A nanobody against a phage head-closure protein: reading one interface, mutation by mutation

The surface of the target that this binder covers is small and mixed in character. Part of it is greasy, formed where a strand, a helix and a loop come together. Beside this patch lie two positively charged arginines, one on the helix and one in the loop. A binder here has to fill the greasy part with something that fits and answer the charges around it. The target is a head-closure protein from an unclassified member of the Caudoviricetes, the tailed phages, and the sequence shown may be only one domain of it.

Target sequence: MEVFKATKKPVTIEAIRFVETSRTQRKFGVSIEHNGMEVARFIGKPTRFPTVPDGTPQGKIVAVIETLEGDMHAELGDYIIKGVQGEFYPCKPEIFNATYNIHE

The binder is a nanobody, a single antibody domain of 120 residues. Both chains are numbered sequentially from their first residue, so the nanobody numbers do not follow an antibody numbering scheme.

Starting nanobody: QVQLQESGGGLVQPGGSLRLSCAASGSIFSIDEMGWYRQAPGKQREQVATITSGGSTNYADSVKGRFTISRDNAKNTVYLQMNSLKPEDTAVYYCNAWLRDTSGDQVASWGQGTQVTVSS

Predicted complex (target, then binder):
């Protein structure tokens, strides 16, 4: 079997970006609001948004995305893609911007 | 640790009425929003109605004026009063909740659905 070149056929997918919507300074920290409710409605399955360790005392909020290869974390700013077979997976914004054009 | 249990589905003639109920139970700290979605065979799940803890509601255009969502915060229960039912309302109706559990995590939760059939 030899190495060969191939070009991926174009496909249109659906996606939502997991984003911070507002930020409120509190007496003992920062309260971050996000669009997790809309992300979960896009996914259509039970979805958790835990705070996980990130090297800071506060941690970071993630979306737990069930993928074909197991659970993955989407960070704020990541895209959640619904693939052509209906599978969901997270995608870093840099990779998304390099590989997709957003239709309007 | 959070369960949503729907009830009130069934078979009804066109023009009839049904009332759906959904009770949330388990390790719940607070429920910010509850709602109803529906899925007909061969179609995508669509939003029907939502209600916030403060009582703000939102309805799909196809059900405005016919359906009313309400909630009993003391019972963690949401209701959908469905009047003037049409065959096009036939679907599995799912309860949904956006909540914070007792671990402090935000959670989207779904029920298993209740069948509504509008047919003569």

On the target, the greasy patch consists of His34, Gly36, Met37 and Phe49. Arg41 lies further along the helix from Met37, and Arg48 sits in the loop that runs from Lys45 to Pro50. The nanobody met this surface mostly with its third loop, CDR3. Its Trp98 packed on all four patch residues, Asp101 and Asp105 formed salt bridges with the target's Arg48, and Gln106 hydrogen-bonded to His34. The backbones of Gln106 and Ala108 paired with those of the target's Phe49 and Thr47. Outside CDR3, the binder's Glu33 formed a salt bridge with Arg41, and its Trp110 lay against Gly44, Lys45 and Pro46.

Both the structures and the binding outcomes described here were computed from models of the two proteins together; none was measured. Each variant was made from the template, meaning the best predicted design up to that point, and replaced it only if it scored above it.

The first variant carried N96D, at the start of CDR3, and was predicted to strengthen binding. In the starting design Asn96 made only slight contact with the target's Arg41. Asp96 packed on Met37 and formed a salt bridge with Arg41. The surroundings shifted too: the binder's Gln47 gained a hydrogen bond to Arg41, while Tyr37 lost its own, and Glu33 no longer packed on Met37. A likely reason for the gain is that a negative side chain suits a spot beside an arginine better than a neutral one. The variant became the template.

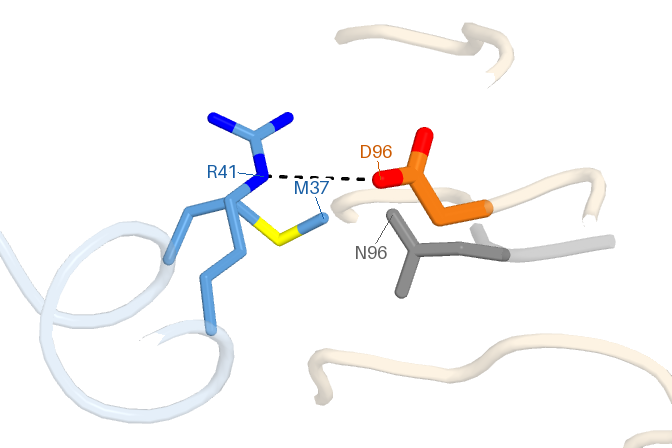
Close-up of N96D, with the old side chain in gray, the new one in orange and the target's Met37 and Arg41 in blue. These views use one predicted model apiece and draw its polar contacts as dashes; a bond that most other predictions lack is treated as absent in the text.

The next variant, W98D, scored far below the template. Trp98 had covered the target's His34, Gly36, Met37 and Phe49, the whole greasy patch. With Asp98 in its place, the model found no placement it could trust. Exchanging a large aromatic side chain for a small charged one probably left the patch without a greasy partner. The template kept Trp98.

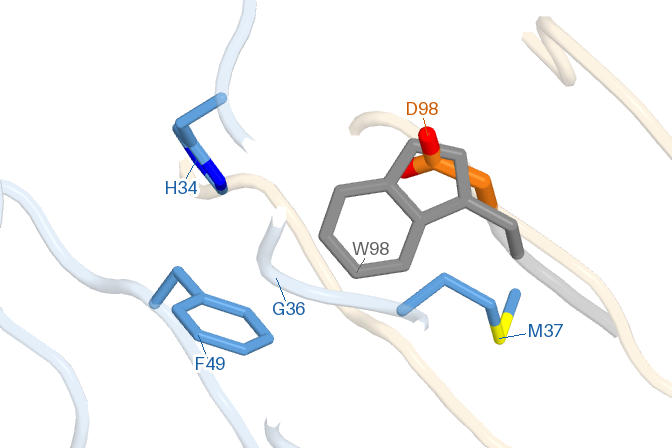
Close-up of W98D beside the target's His34, Gly36, Met37 and Phe49.

With Q106W, also in CDR3, predicted binding was weaker. Gln106 had reached the target's His34 through a hydrogen bond as well as by packing, and its backbone paired with that of Phe49. Trp106 kept the packing and the backbone pairing but not the hydrogen bond to His34, and the neighboring Asp105 lost its salt bridge with Arg48. The bulk of tryptophan may not have made up for those polar contacts. Gln106 stayed in the template.

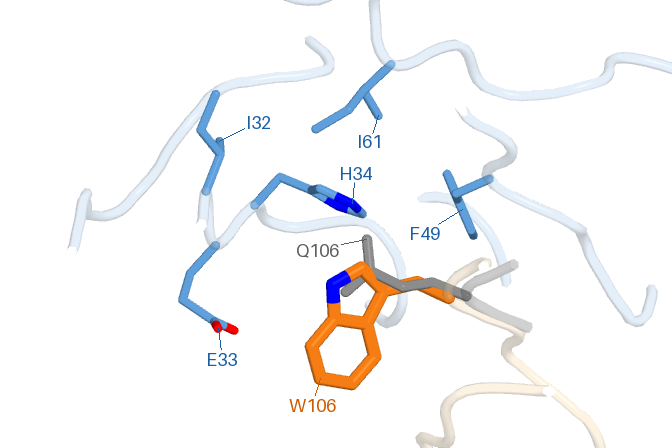
Close-up of Q106W, with the target's Ile32, Glu33, His34, Phe49 and Ile61.

Three mutations came together in E33D + D105G + V107I, and this variant scored about level with the template. Asp33, in CDR1, made no lasting contact with the target, though Glu33 had by then only brushed Arg41. Gly105 gave up both the salt bridge with Arg48 and the packing on Pro50. In partial exchange, Ile107 packed on Arg48, Asp101 formed a salt bridge with it, and Ser103 hydrogen-bonded to it. One reading is that these new contacts to Arg48 offset what Asp105 had supplied, but the three mutations cannot be separated. With no predicted gain, the template was left unchanged.

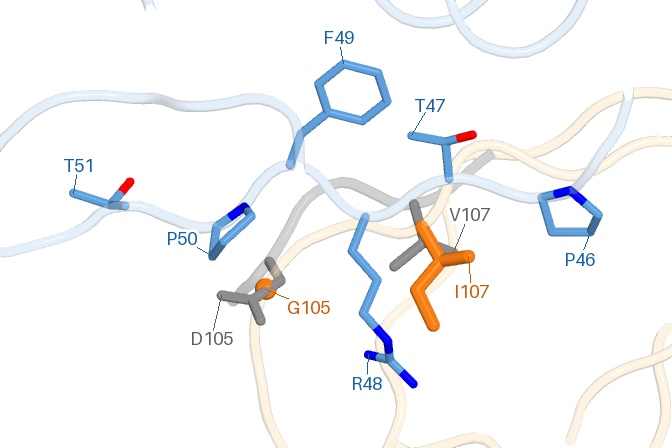
Close-up of D105G and V107I near the target's Pro46, Thr47, Arg48, Phe49, Pro50 and Thr51.

S109G, near the end of CDR3, gave a poorer predicted binder. Ser109 had only grazed the target's Pro46, and Gly109 did little more, touching Pro46 and Met37 lightly. Contacts therefore explain little here. Glycine makes a backbone more flexible, so a looser loop is one possible cause. Ser109 was retained.

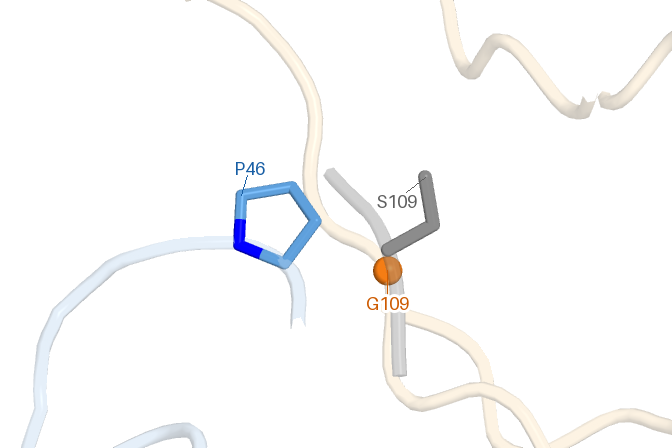
Close-up of S109G beside the target's Pro46.

W98N returned to the center of CDR3, and its predicted binding was much weaker than the template's. Where Trp98 had packed on His34, Gly36, Met37 and Phe49, Asn98 packed on Met37 alone. Asparagine is small and polar, and it probably could not fill a greasy patch that a tryptophan had covered. Trp98 remained in place.

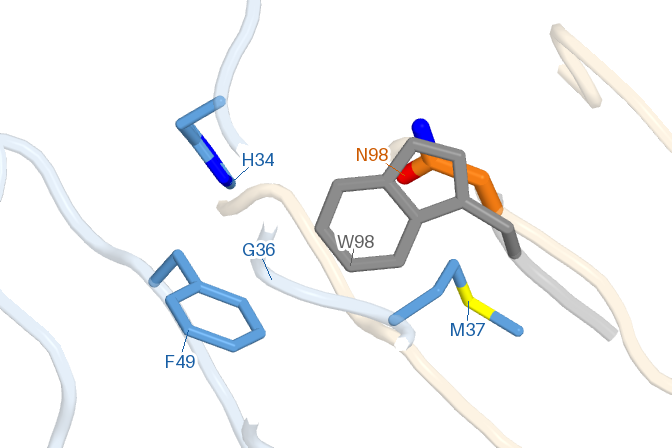
Close-up of W98N, with the target's His34, Gly36, Met37 and Phe49.

D96S changed the aspartate introduced by the first variant, and it was a better predicted binder than the template. Ser96 still packed on the target's Met37 but could not form the salt bridge with Arg41. Gln47 lost its hydrogen bond to Arg41 as well. Meanwhile the binder's Trp110 moved away from Gly44 and Lys45, packed on Met37, and gained a side-chain hydrogen bond to that residue's backbone. The better seating of Trp110 may have outweighed the lost charge pair, which suggests that a small side chain touching Met37 matters more at position 96 than a negative charge. Ser96 went forward in the new template.

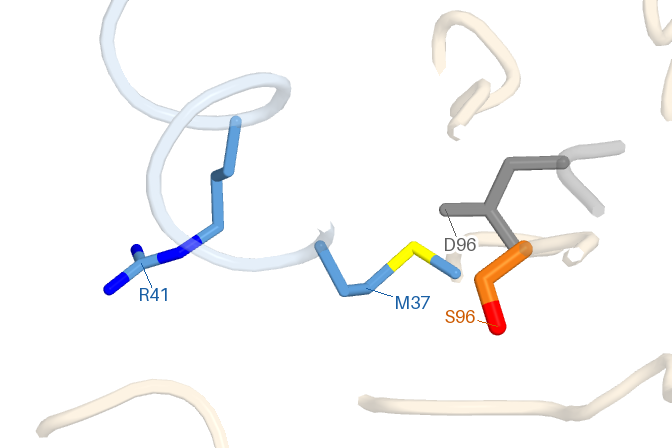
Close-up of D96S, with the target's Met37 and Arg41.

Q106W was then made again, this time on the template with Ser96, and again it scored below. Gln106 had combined a side-chain hydrogen bond to the target's His34 with backbone pairing to Phe49. Trp106 kept the pairing and packed on Phe49, but the hydrogen bond to His34 was gone. As before, added aromatic surface did not seem to repay the loss of a polar contact. The template still carried Gln106.

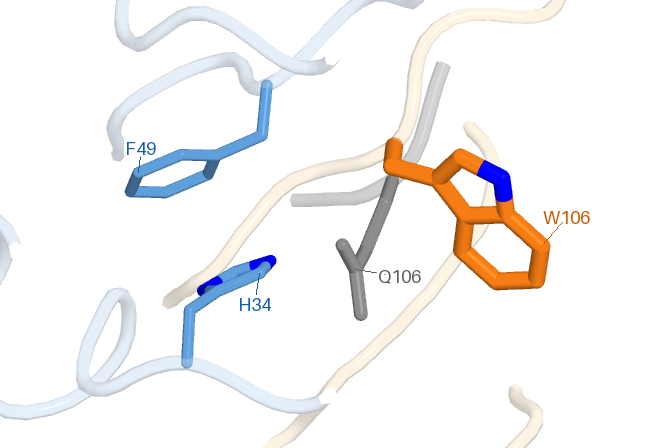
Close-up of Q106W on the later template, with the target's His34 and Phe49.

The next variant combined W98D + A108M + S109T, and it was predicted to bind more strongly than the template. Asp98 made only slight contact with the target's Met37, so the contacts of Trp98 were given up. Met108 took them over, packing on His34, Gly36, Met37 and Phe49, where Ala108 had reached only Met37. The backbone pairing between position 108 and Thr47 was kept, and Thr109 packed on Pro46 as Ser109 had. The likely explanation is that the greasy patch was still filled, now by a long, flexible side chain from a different position. How much each of the three mutations contributed cannot be read from this variant. All three were carried into the template.

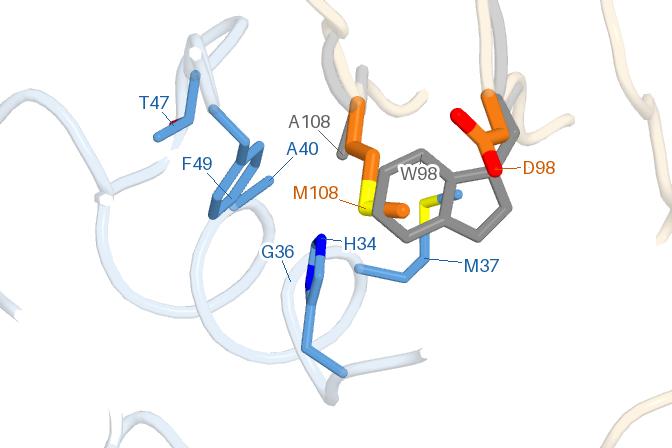
Close-up of A108M and W98D, with the target's His34, Gly36, Met37, Ala40, Thr47 and Phe49.

V107S, a single mutation next to Met108, was predicted to weaken binding severely. Val107 had made only light contact with the target's Pro46, Thr47 and Arg48, and with Ser107 the model offered no reliable placement. Such slight contacts do not account for so large a loss. Serine is smaller and more polar than valine, which may have mattered to the loop itself. Val107 was kept.

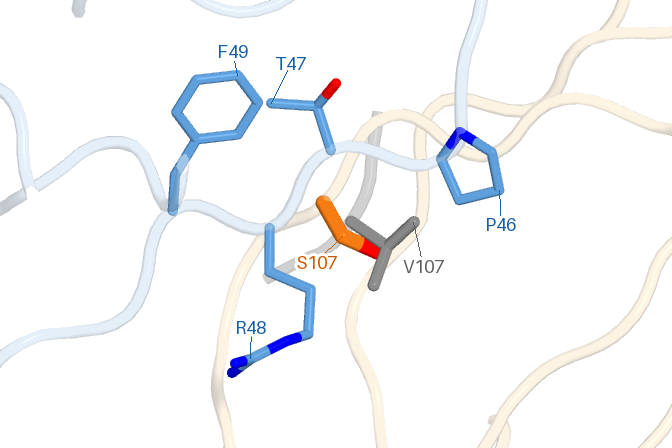
Close-up of V107S near the target's Pro46, Thr47, Arg48 and Phe49.

With M108K, the variant fell far below the template. Met108 had packed on His34, Gly36, Met37 and Phe49, while its backbone paired with the target's Thr47. For Lys108 there was no dependable modelled position. Lysine is also long and flexible, but it carries a positive charge, which is probably costly to bury against a greasy surface. Met108 stayed.

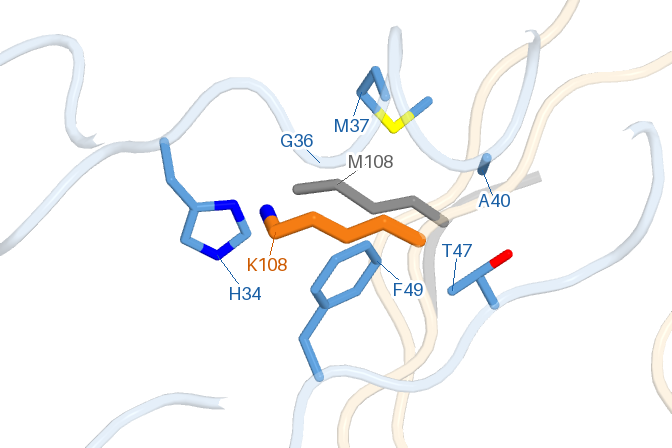
Close-up of M108K, with the target's His34, Gly36, Met37, Ala40, Thr47 and Phe49.

M108W put a large aromatic side chain at the same position, and predicted binding was again far weaker. The model did not settle on a trustworthy arrangement, so there are no new contacts to compare with those of Met108. Tryptophan is greasy enough for the patch, so its size and rigidity are the more likely problem. The template was not changed.

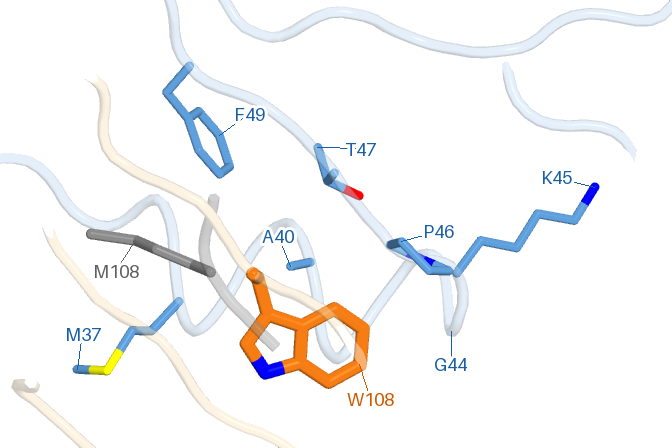
Close-up of M108W, with the target's Met37, Ala40, Gly44, Lys45, Pro46, Thr47 and Phe49.

M108Y, a smaller aromatic replacement, also scored below the template, though by less than the tryptophan had. Tyr108 packed on the same four patch residues as Met108 and kept the backbone pairing with Thr47. Around it, Val107 gained packing on the target's Pro46 and Arg48, while Ser96 no longer packed on Met37, nor Gln106 on Phe49. The rigid ring may have fitted less easily than methionine's flexible chain, but the contacts alone do not settle it. Met108 was retained.

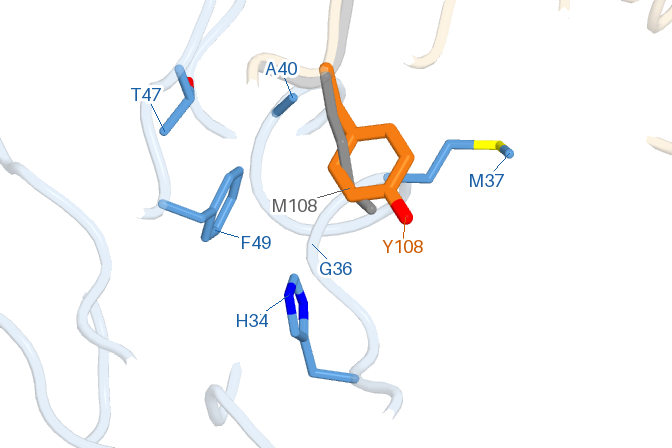
Close-up of M108Y, with the target's His34, Gly36, Met37, Ala40, Thr47 and Phe49.

Three CDR3 mutations, S96W + D101Q + Q106Y, made a much poorer predicted binder. The nanobody took up a different pose on the target. Trp96 packed on Thr51 instead of Met37, Gln101 lightly touched Glu33, and Tyr106 spread over His34, Gly36, Met37 and Phe49, the patch that Met108 had occupied. Two added aromatic side chains may have been too bulky for the original arrangement, but no single mutation can be blamed. The template was left as it was.

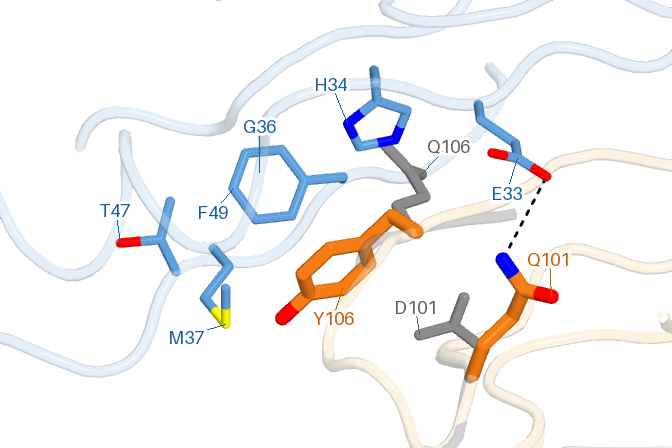
Close-up of Q106Y and D101Q, with the old binder laid onto the new pose and the target's Glu33, His34, Gly36, Met37, Thr47 and Phe49.

D98W brought tryptophan back to position 98, now with Met108 present, and the variant scored far below the template. Trp98 again packed on His34, Gly36, Met37 and Phe49, and the pose shifted. Glu33 regained its salt bridge with the target's Arg41 and Tyr37 its hydrogen bond to the same residue, yet Ser96 lost its packing on Met37. The patch was probably too small for both large side chains, Trp98 and Met108. Asp98 was kept.

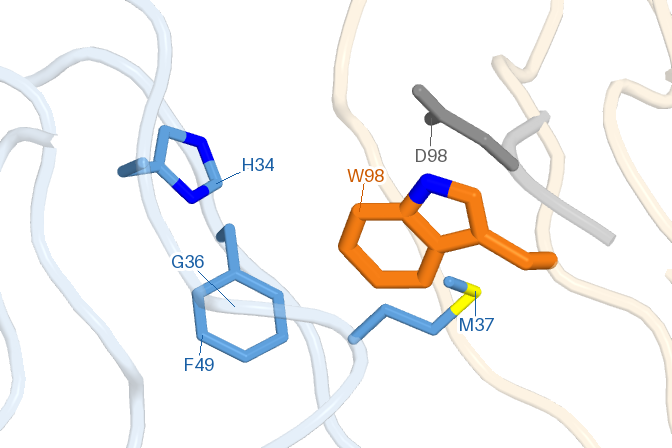
Close-up of D98W, with the target's His34, Gly36, Met37 and Phe49.

D105Q produced a large predicted loss. Asp105 had formed a salt bridge with the target's Arg48 and packed on Pro50. Gln105 still packed on Pro50, but it has no charge to pair with the arginine. The pose shifted as well, and Gln106 lost its hydrogen bond to His34. Loss of the negative charge is the simplest explanation. Asp105 stayed in the template.

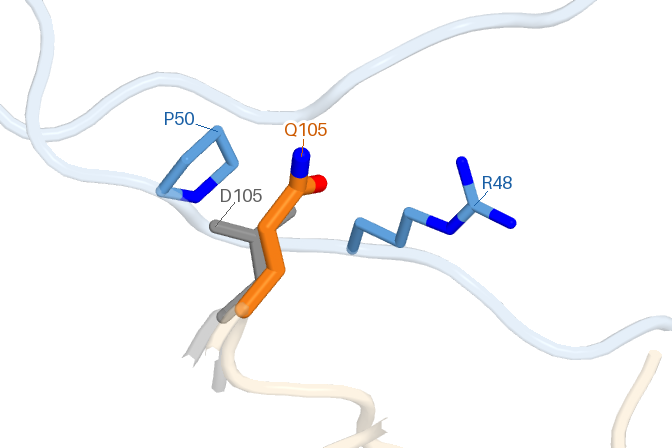
Close-up of D105Q, with the target's Arg48 and Pro50.

The variant A97F + D101Y + D105T was predicted to bind far more weakly than the template. It settled in a different pose, in which neither Phe97 nor Tyr101 held a steady contact with the target. Thr105 packed on Glu33 and no longer paired with Arg48. Removing two negative charges near an arginine may have contributed, but the mutations cannot be told apart. None was taken up.

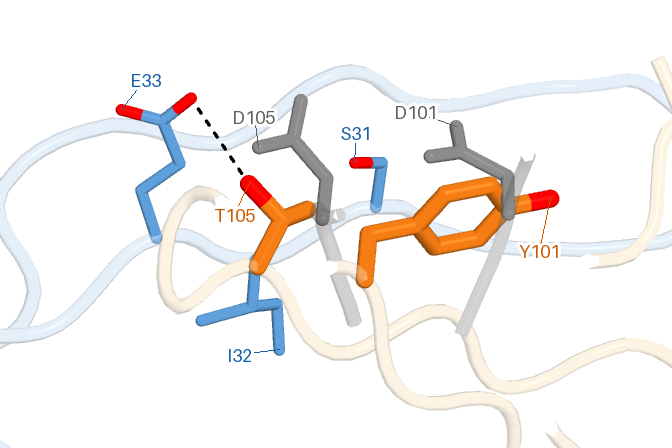
Close-up of D105T and D101Y, with the old binder laid onto the new pose and the target's Ser31, Ile32 and Glu33.

M108G, which removed the side chain at position 108 altogether, was also a far poorer predicted binder. All the packing of Met108 on His34, Gly36, Met37 and Phe49 depended on that side chain, and the model no longer placed the loop with any assurance. With Asp98 nearby, nothing greasy was left to cover the patch, which probably explains the loss. Met108 was kept.

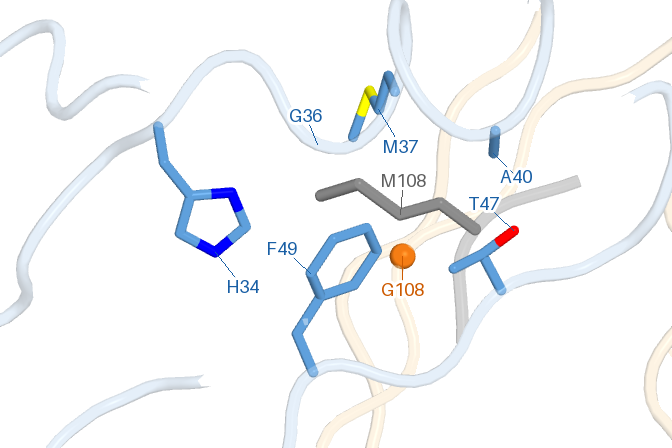
Close-up of M108G, with the target's His34, Gly36, Met37, Ala40, Thr47 and Phe49.

D101Y + D105I + M108A came together in the next variant, and its predicted binding was much weaker than the template's. The model gave no credible position for any of the three new residues. The template's Asp105 had paired with the target's Arg48, and its Met108 had filled the greasy patch; isoleucine cannot offer the charge, nor alanine the reach. Either change could have been damaging, and the variant does not separate them. The template stood.

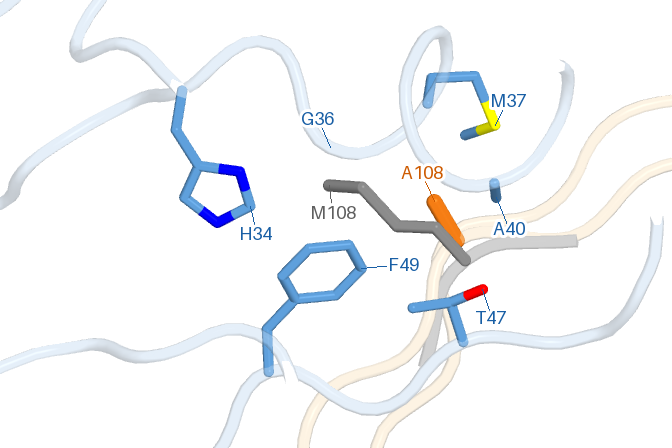
Close-up of M108A, with the variant laid onto the earlier design's pose and the target's His34, Gly36, Met37, Ala40, Thr47 and Phe49.

That was the last variant. The best predicted design was therefore the one carrying W98D + A108M + S109T on top of Ser96. It differs from the starting nanobody by N96S + W98D + A108M + S109T, and it scored far above it.

Best predicted design: QVQLQESGGGLVQPGGSLRLSCAASGSIFSIDEMGWYRQAPGKQREQVATITSGGSTNYADSVKGRFTISRDNAKNTVYLQMNSLKPEDTAVYYCSADLRDTSGDQVMTWGQGTQVTVSS

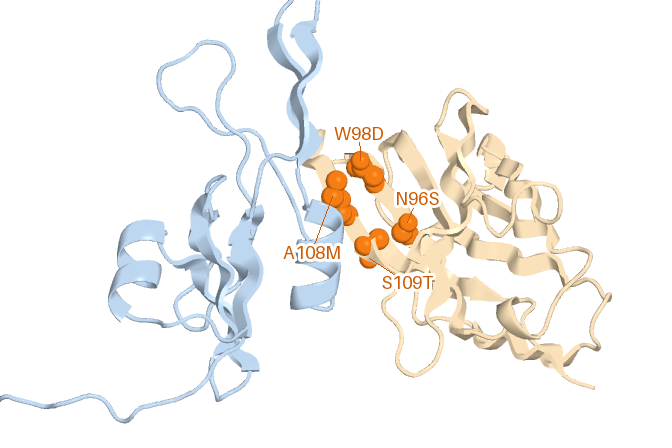
The whole final complex, with the target in pale blue, the binder in pale orange and the side chains that differ from the start shown as orange spheres.

What, then, does this target want from a binder? Above all, the predictions favor one well-fitted greasy side chain over His34, Gly36, Met37 and Phe49. Trp98 did this in the early templates and Met108 in the later ones, but the two together did poorly. At position 108, with Asp98 present, methionine scored above lysine, tryptophan, tyrosine and glycine, so the predictions favor a side chain that is greasy, long and flexible.

They also favor a negative charge facing the target's Arg48. Asp105 supplied it, and glutamine there scored far below. The charge may be replaceable, since a variant with Gly105 held level when other residues, Asp101 among them, engaged Arg48. At position 106, glutamine was favored over tryptophan on two templates, in keeping with its hydrogen bond to His34.

Position 96 favored a small side chain against Met37: serine scored above aspartate, and aspartate above asparagine. Tryptophan there was tried only alongside other mutations. Val107 is best left alone or changed with care, since serine was very costly, while isoleucine was tolerated in a combination. At position 109, glycine was unfavorable, and threonine was accepted as part of a successful group. Trp110 was never mutated, but its contacts with Met37, Ala40 and Arg41 in the final model are a reason to preserve it.

What the predictions advise against is leaving the greasy patch empty, crowding it with two large side chains, placing a positive charge on it, or giving up the negative partner of Arg48 without a substitute. Whether any of these nanobodies truly binds remains to be tested.